Q: The target is FOG: CheY-like receiver, from Phenylobacterium.

Target sequence: MAAAARRVDPVRRILVVDDDEQLCELVTDILEDAGYEAHCIHNDRGAFSALSGVMAYAALVVDVNLGPGVTGFDVARFARQMRPTLPVLYVSGDSSEASFRAFGVPGSAFVEKPFPADELVRRLRLITGDNEA

Starting antibody Fv: VH: EVQLQQSGAELVRPGSSVKISCKGSGYSSTKTLMNWVKQRPGQGLEWIGQILMIADIANYNGKFKGKATLTADKSSSTAYMQLSSLTSEDSAVYFCASRVFATDAYPEFWGQGTSVTVSS VL: DIVLTQSPASLTVSLGQRATISCRASESLSVFGESQLHWYQQKPGQPPKLLIYRASNLQSGIPARFSGSGSRTDFTLTINPVEADDVATYYCQQTLSREWTFGGGTKLEIK

Computed backbone of the complex, before any changes:
Amino acid sequence: MAAAARRVDPVRRILVVDDDEQLCELVTDILEDAGYEAHCIHNDRGAFSALSGVMAYAALVVDVNLGPGVTGFDVARFARQMRPTLPVLYVSGDSSEASFRAFGVPGSAFVEKPFPADELVRRLRLITGDNEA
Amino acid sequence: EVQLQQSGAELVRPGSSVKISCKGSGYSSTKTLMNWVKQRPGQGLEWIGQILMIADIANYNGKFKGKATLTADKSSSTAYMQLSSLTSEDSAVYFCASRVFATDAYPEFWGQGTSVTVSS
Amino acid sequence: DIVLTQSPASLTVSLGQRATISCRASESLSVFGESQLHWYQQKPGQPPKLLIYRASNLQSGIPARFSGSGSRTDFTLTINPVEADDVATYYCQQTLSREWTFGGGTKLEIK
């Protein structure tokens, strides 16, 4: 891999949105072990603020259930308004496949809780095109 | 039925400020981005910026940073745009346009426009 | 900045004929299999009205004689047949970038 990777992928930062702080930290640890920089946000307003800002993200990882208010599907749709090319990976705990097919943004994927660490990373790499051949 | 009602025409002096309102009815503002568009006489459309109504978070076209300030009052479903340091270049019709970000639709509803005339 | 170039700047057609308006983008507008290009109609003294979203999707309440086509950088709005009510200026708009831009407009007249 002698190519000077694109400034060694300076945009490897993942925005992680989950109101469960312990799960958010677990996802952060998984992503950092895989070589990503993860930024954890615990509510919809924090997510809206981050997505409206100037910081670049390689992807959004968002829990479908964010408690009262908007859902992870809403956050992802907002994200695509602000950043139309942003890859999205949903994390869901219940009967998620039908909801994902109905409400997921184009080109997105999902993982169902509980998930193996390697499954989270594999799905993320697929939607970002960050595959090691 | 969704309607956006804008405040009335403004005749103002150079160097002053003006604040235009856009009040919505018939919809929930919780998942709404309110957009603002400028149109000078005989010219095309120019996007100024947008505001997320529920969180009062605004994003701007770089050309309008420092010129336009977007705010919202979600309790009254009203968005505001303030234009500062007015010059003749700011004489235009200004439109608000709502977009509900929880759907795939693009700006669904437009206000009637507010004419701003800057005269010496 | 993504530049949208519309052609022609003005267009005169007879009632019942086909009108074709072109919009060319300075870079591809395709993302996730869809183009972030939209068409608006504006009559004098009125706000713009959305006709077509994401290149080819007809907005609710818009007559089927309006259609959109194209992908990536080259897009077309077609009005067929043209009716008297279609006298207006037509704009394309891109939303691929956070800072949205509009084309310069195409004025349609009936002879």
């Amino acid at each position: 891999m002698a190519a000077a990777a694109r400034r060694v992928d300076p945009v490897r930062r993942i925005l992680v949105v989950d109101d469960d702080e312990q799960l958010c930290e677990l996802v952060t640890d998984i992503l950092e072990d895989a070589g990503y920089e993860a930024h954890c946000i615990h509510n919809d307003r924090g997510a809206f603020s981050a997505l409206s800002g100037v910081m670049a993200y390689a992807a959004l990882v968002v829990d479908v259930n964010l408690g009262p208010g908007v859902t992870g599907f809403d956050v992802a749709r907002f994200a695509r308004q602000m950043r139309p090319t942003l890859p999205v990976l949903y994390v869901s705990g219940d009967s998620s496949e039908a909801s994902f097919r109905a409400f997921g943004v184009p080109g997105s994927a999902f993982v169902e809780k509980p998930f193996p660490a390697d499954e989270l990373v594999r799905r993320l790499r697929l939607i970002t095109g960050d595959n090691e051949a | 039925e969704v309607q956006l009602q804008q405040s009335g025409a403004e005749l103002v002096r150079p160097g002053s400020s003006v604040k235009i309102s856009c009040k919505g009815s018939g919809y929930s503002s919780t998942k709404t981005l309110m957009n603002w568009v400028k149109q000078r006489p005989g010219q095309g459309l120019e996007w100024i910026g947008q505001i997320l109504m529920i969180a009062d978070i605004a994003n701007y076209n770089g050309k309008f940073k420092g010129k336009a300030t977007l705010t919202a009052d979600k309790s009254s479903s009203t968005a505001y745009m303030q234009l500062s340091s007015l010059t003749s270049e700011d004489s235009a019709v200004y439109f608000c346009a709502s977009r509900v970000f929880a759907t795939d639709a693009y700006p669904e509803f437009w206000g009637q426009g507010t004419s701003v005339t800057v005269s010496s | 900045d993504i530049v949208l170039t519309q052609s022609p700047a003005s267009l005169t057609v007879s009632l019942g004929q086909r009108a074709t308006i072109s919009c060319r983008a300075s870079e591809s507008l395709s993302v996730f299999g869809e183009s972030q290009l939209h068409w608006y109609q504006q009559k004098p003294g009125q706000p713009p009205k959305l006709l077509i979203y994401r290149a080819s999707n007809l907005q609710s309440g818009i007559p089927a004689r309006f259609s959109g086509s194209g992908s990536r950088t080259d897009f077309t709005l077609t009005i067929n047949p043209v009716e008297a009510d279609d006298v207006a200026t037509y704009y394309c708009q891109q939303t691929l970038s956070r800072e949205w831009t509009f084309g310069g407009g195409t004025k349609l007249e009936i002879k």

A: All structures and binding effects here are computed predictions, not experimental measurements.

Q: Numbering each chain sequentially, what does heavy-chain N59T + T103E with light-chain F32Y do?

A: Heavy-chain N59 grazes target S52 and M82, and heavy-chain T103 grazes target R77. Light-chain F32 lies against target R80, T85, P106 and G107. The design ranks far worse. No reliable pose emerges, so contacts cannot explain why.

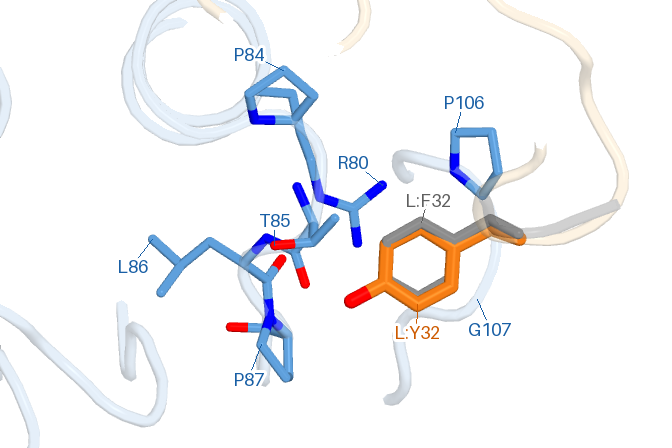
Light-chain F32Y overlaid on the earlier pose, old side chain gray and new orange, with target residues including R80, T85 and P106 blue. The close-ups each come from a single predicted structure, whose polar contacts are dashed; the text goes by what most predictions agree on, which may be fewer bonds.

Q: What about heavy-chain F101L with light-chain F32S?

A: Heavy-chain F101 rests on target D74 and F78, and light-chain F32 on the target's R80/T85/P106 patch. Predicted affinity falls sharply. The pose is uncertain, but removing two aromatic rings plausibly costs packing.

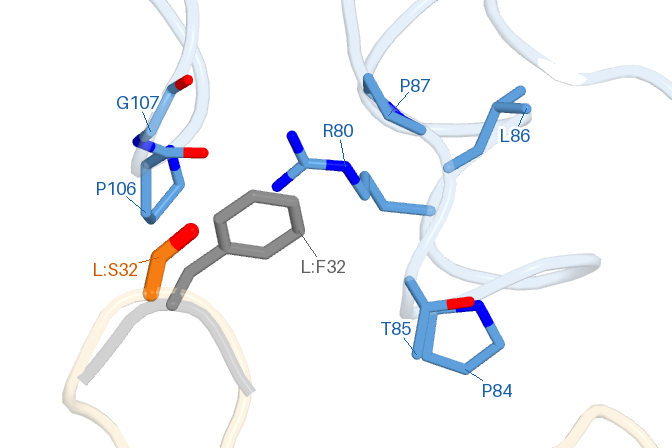
Light-chain F32S overlaid on the earlier pose, near target R80, T85 and P106.

Q: And heavy-chain K31N with light-chain F32N?

A: Heavy-chain K31 forms a salt bridge with target D74, while light-chain F32 covers its patch. This is a much poorer predicted binder, with no dependable pose. Asparagine probably replaces neither the charge nor the ring.

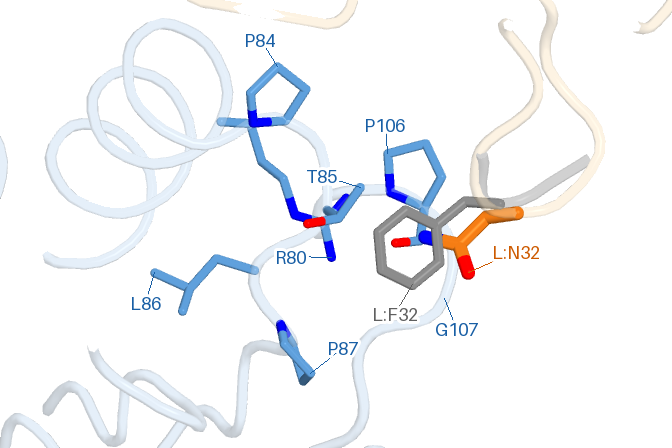
Light-chain F32N overlaid on the earlier pose, beside target R80, T85 and P106.

Q: How does light-chain F32I + R98N fare?

A: Besides the same ring, this replaces an arginine hydrogen-bonded to the backbone of target S52 and G53. Predicted binding is greatly reduced. Without a trustworthy pose, neither loss can be singled out.

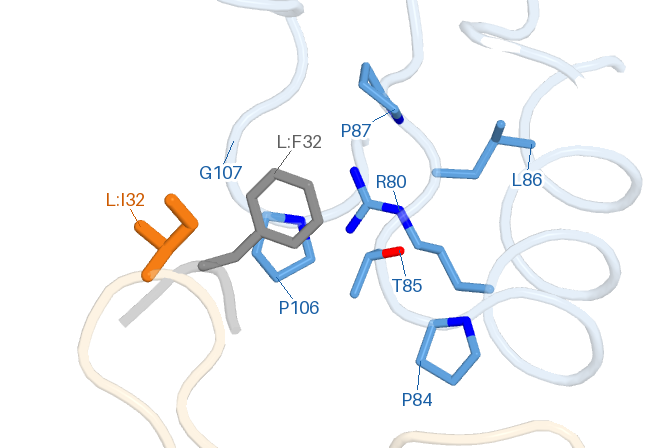
Light-chain F32I overlaid on the earlier pose, with target R80, T85 and P106.

Q: What comes of heavy-chain D104T with light-chain W100K?

A: Heavy-chain D104 forms a salt bridge with target R77; light-chain W100 has no steady contact. The design ranks better and becomes the baseline. Heavy-chain T104 only brushes target R77 and A102, but light-chain K100 hydrogen-bonds to the backbone of target Q81. Heavy-chain T103 gains a backbone hydrogen bond to target R77, and heavy-chain N59 replaces heavy-chain L33 against target M82. The new bonds may outweigh the lost bridge, though neither substitution is isolated.

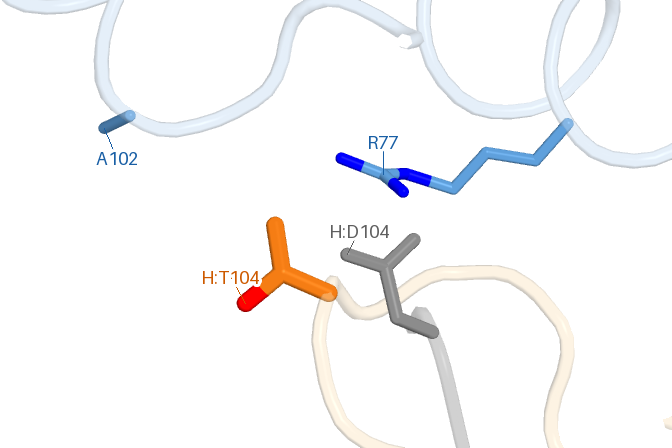
Heavy-chain D104T near target R77 and A102, with the old binder overlaid on the new pose.

Q: What about light-chain F32V + E34S + L96K?

A: The phenylalanine covers its patch, now including target L86, the glutamate skims target P106, and the leucine rests on target P84. Predicted affinity drops steeply, and the pose is unresolved. Lost hydrophobic packing on the target's loops is a possible cause.

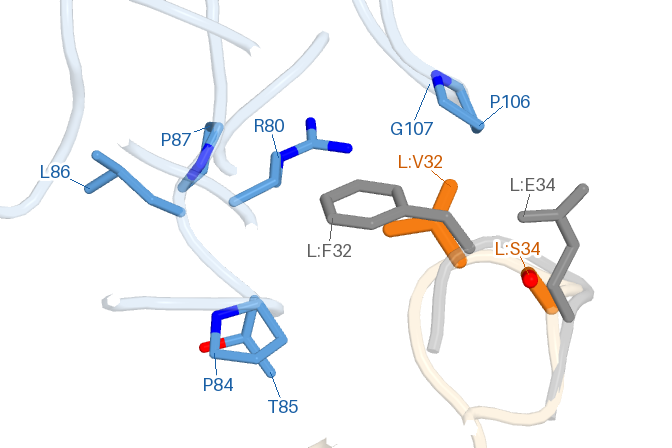
Light-chain F32V + E34S overlaid on the earlier pose, near target P84, T85 and P106.

Q: And heavy-chain A102R with light-chain F32Y?

A: Heavy-chain A102 lightly touches target D74 and R77; light-chain F32 sits as before. The design ranks far worse. Light-chain Y32 keeps most of the packing and hydrogen-bonds to the backbone of target T85. Heavy-chain R102 merely grazes target R77, to which heavy-chain T103 loses its bond. A bulky positive residue beside that target arginine may be unfavorable.

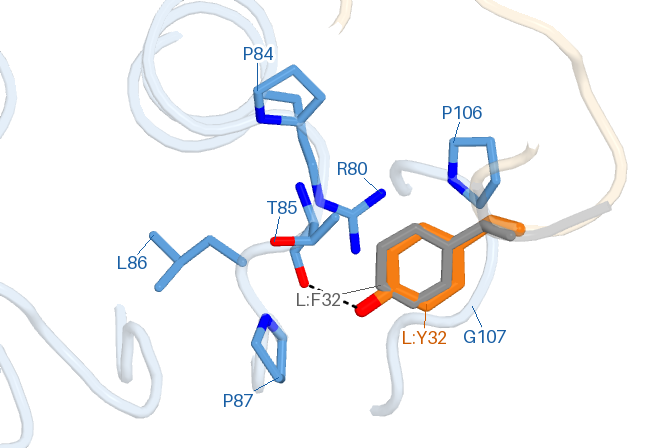
Light-chain F32Y among target R80, T85, P106 and G107.

Q: What does light-chain V31T + F32Y + L96F do?

A: The valine contacts target P84 and T85, the phenylalanine its usual patch, and the leucine target P84. Predicted binding is improved, and all three carry forward. Light-chain T31 and F96 lie against target P84, and light-chain Y32 again bonds to target T85. Heavy-chain A102 gains packing on target D74, although hydrogen bonds from heavy-chain T103 to target R77 and light-chain R98 to target L51 disappear. Tyrosine plausibly suits this loop by adding a hydroxyl while keeping the ring, but its mixed results suggest the accompanying substitutions matter.

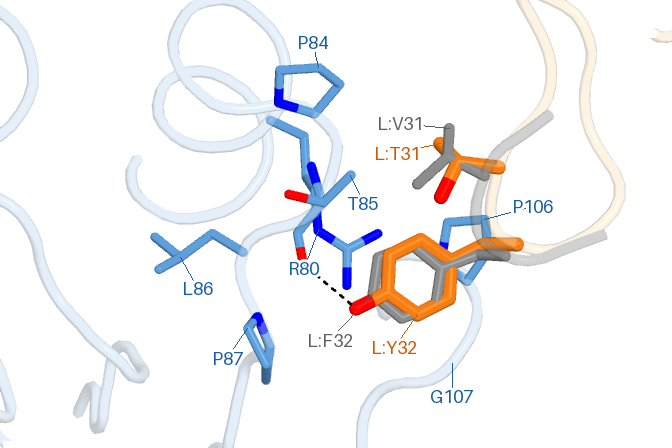
Light-chain V31T + F32Y beside target R80, P84, T85 and P106.

Q: How about heavy-chain A55E + N59A?

A: The alanine brushes target R45 and F48, and the asparagine leans on target M82. The pair is predicted to weaken binding. Heavy-chain E55 gains a salt bridge, packing and a backbone hydrogen bond with target R45, but approaches the negative target D44. Heavy-chain A59 hardly reaches target M82. Repulsion, lost packing or both may outweigh the gains.

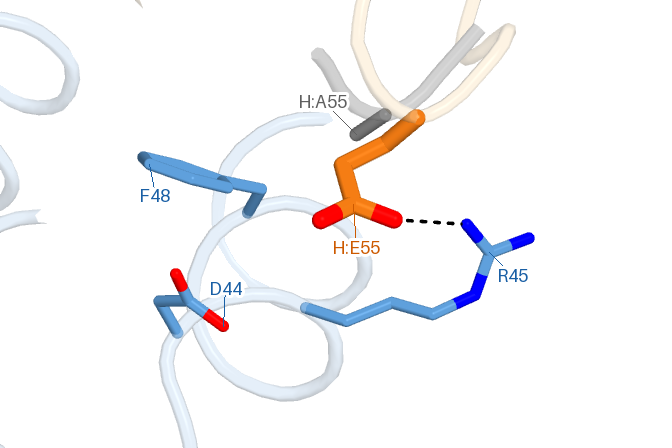
Heavy-chain A55E with target D44, R45 and F48.

Q: What happens with heavy-chain L52W + I54F?

A: The leucine nestles against target F48 and F78, and the isoleucine makes a backbone hydrogen bond to target R45. The design ranks far worse, with no reliable pose. Two larger rings may crowd this aromatic surface.

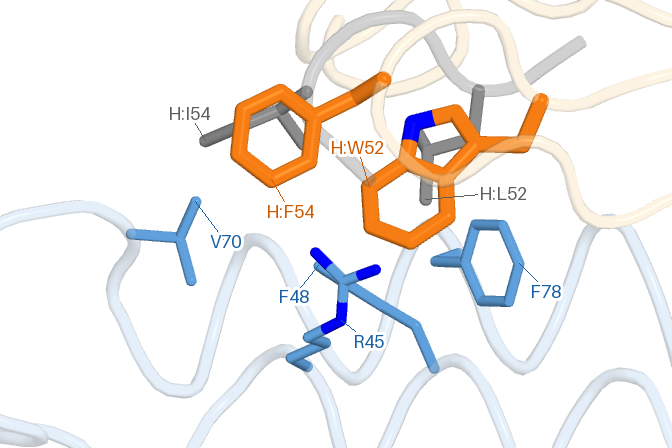
Heavy-chain L52W + I54F near target R45, F48, V70 and F78.

Q: And heavy-chain L52K + I57S + F101A?

A: The leucine contacts target F48 and F78, the isoleucine target F48 and S49, and the phenylalanine target D74, R77 and F78. Predicted affinity falls heavily. No pose is convincing, but stripping hydrophobic cover from the target's two phenylalanines is a likely cost.

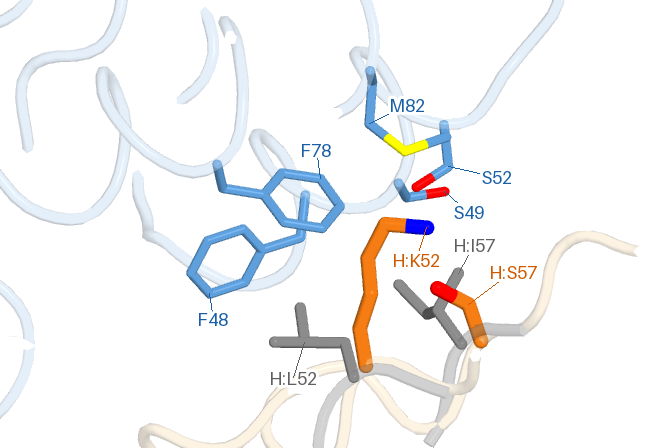
Heavy-chain L52K + I57S overlaid on the earlier pose, by target F48, S49 and F78.

Q: What does heavy-chain L52M + R99D give?

A: The leucine touches target F48 and F78, and the arginine hydrogen-bonds to target Q81. The result is a much poorer predicted binder. Methionine keeps both contacts, whereas the short aspartate scarcely reaches target Q81. Heavy-chain F101 loses packing on target R77, though heavy-chain A102 and A105 gain contacts with target R77 and Q81, respectively. The charge reversal and its lost hydrogen bond seem the likelier cause.

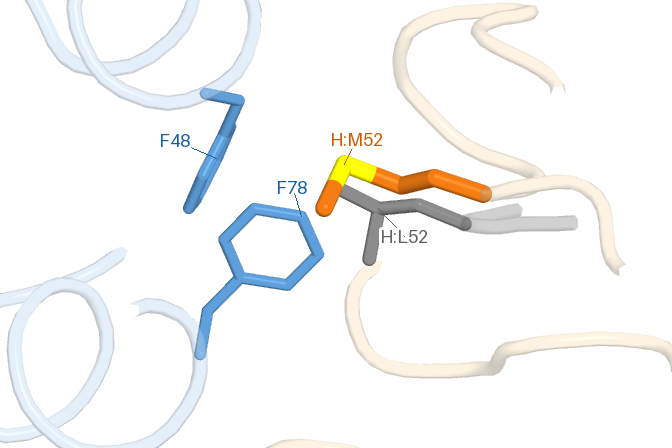
Heavy-chain L52M with target F48 and F78.

Q: What about heavy-chain T104D with light-chain R98L?

A: Heavy-chain T104 skims target R77 and A102. Light-chain R98 bonds to the backbone of target S52 and G53 and rests on target M82. Predicted binding is essentially unchanged, so the baseline stays. Aspartate restores the salt bridge to target R77, while leucine keeps only the packing. Heavy-chain N59 and F101 lose packing on target M82 and R77, respectively. Gains and losses may cancel.

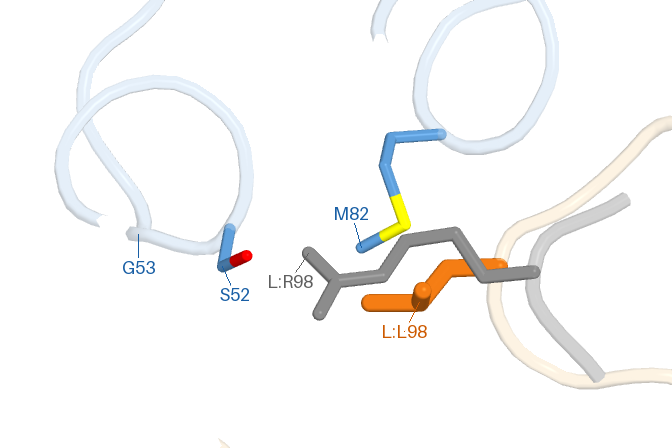
Light-chain R98L beside target S52, G53 and M82.

Q: And heavy-chain A102S with light-chain T31Y?

A: Heavy-chain A102 sits against target D74, and light-chain T31 against target P84. The design ranks far worse, and its placement is uncertain. Both side chains grow, so crowding is conceivable.

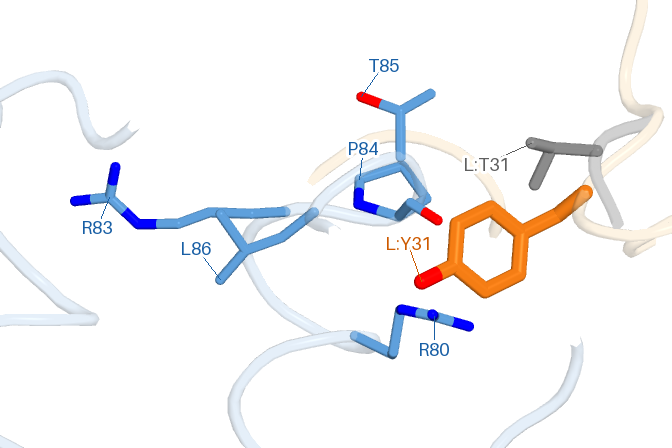
Light-chain T31Y overlaid on the earlier pose, near target R83, P84 and T85.

Q: How does heavy-chain A105D with light-chain Q36Y fare?

A: Neither original residue touches the target steadily. Predicted affinity rises, making this the baseline. Light-chain Y36 now lies against target P84, while heavy-chain D105 makes no steady contact. Heavy-chain Q50 gains a hydrogen bond to target Q81, and light-chain R98 one to the backbone of target L51, though heavy-chain N59 loses packing on target M82. Aromatic rings pack well on proline, which may explain the gain, but the two substitutions are not separated.

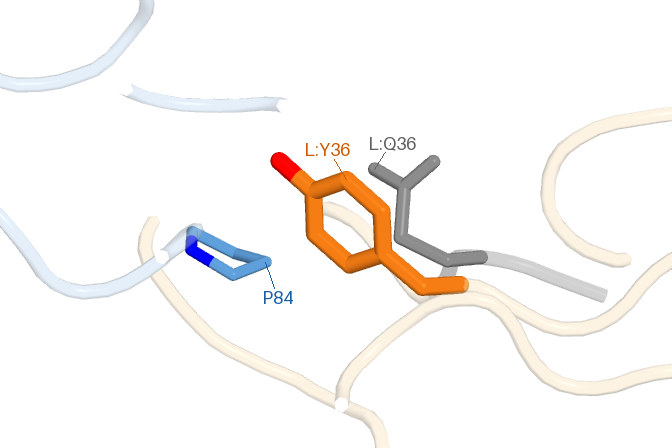
Light-chain Q36Y with target P84.

Q: What about heavy-chain I54L + A102R?

A: The isoleucine rests on target F48, and the alanine on target D74. The pair is predicted to weaken binding greatly and yields no dependable pose. Both designs containing heavy-chain R102 fare badly, suggesting a poor fit, although neither isolates it.

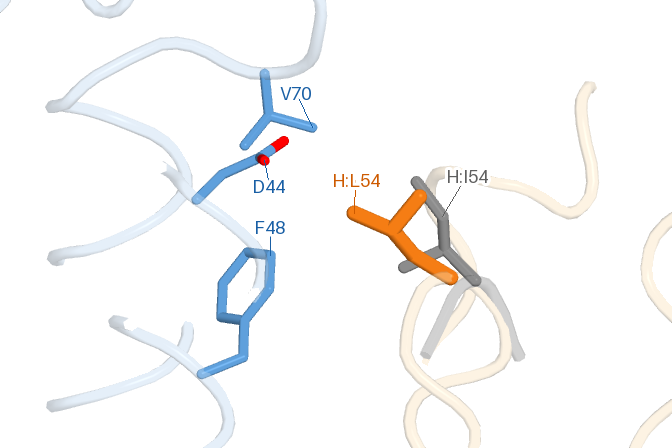
Heavy-chain I54L near target D44, F48 and V70.

Q: Which design ranks best overall?

A: The one carrying heavy-chain D104T + A105D and light-chain V31T + F32Y + Q36Y + L96F + W100K. It ranks far better than the start, with a confidently predicted interface.

Its sequence: VH: EVQLQQSGAELVRPGSSVKISCKGSGYSSTKTLMNWVKQRPGQGLEWIGQILMIADIANYNGKFKGKATLTADKSSSTAYMQLSSLTSEDSAVYFCASRVFATTDYPEFWGQGTSVTVSS VL: DIVLTQSPASLTVSLGQRATISCRASESLSTYGESYLHWYQQKPGQPPKLLIYRASNLQSGIPARFSGSGSRTDFTLTINPVEADDVATYYCQQTFSREKTFGGGTKLEIK

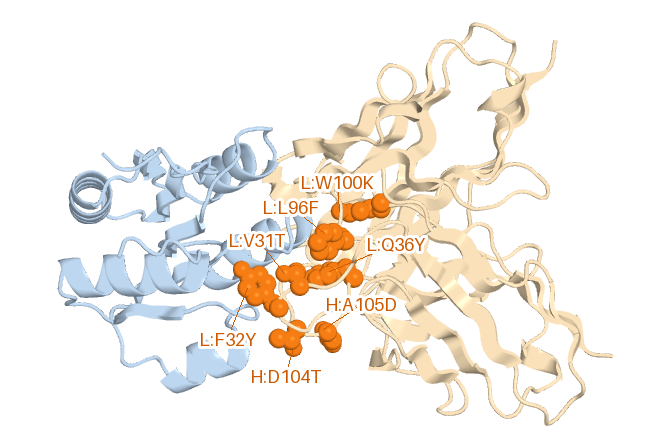
The whole final complex, target pale blue and binder pale orange, with side chains that differ from the start as orange spheres.

Q: What does this target want from a binder?

A: The predictions favor aromatic packing on its loops: light-chain Y32 against target R80, T85, P106 and G107, and light-chain Y36 and F96, alongside a small T31, around target P84. On its helices, they favor hydrophobic heavy-chain L52, I54, I57 and F101 over the surface formed by target F48 and F78.

The favored polar contacts pair heavy-chain K31 with target D74, heavy-chain Q50 and R99 with target Q81, and light-chain R98 with the backbone of target L51 to G53, though that arginine appears negotiable.

Since substitutions come in groups, the cautions are inferences. The predictions disfavor losing the ring at light-chain 32, adding much bulk at light-chain 31 or heavy-chain 52, 54 and 102, putting polar residues over the target's phenylalanines, and placing acids at heavy-chain 55 or 99.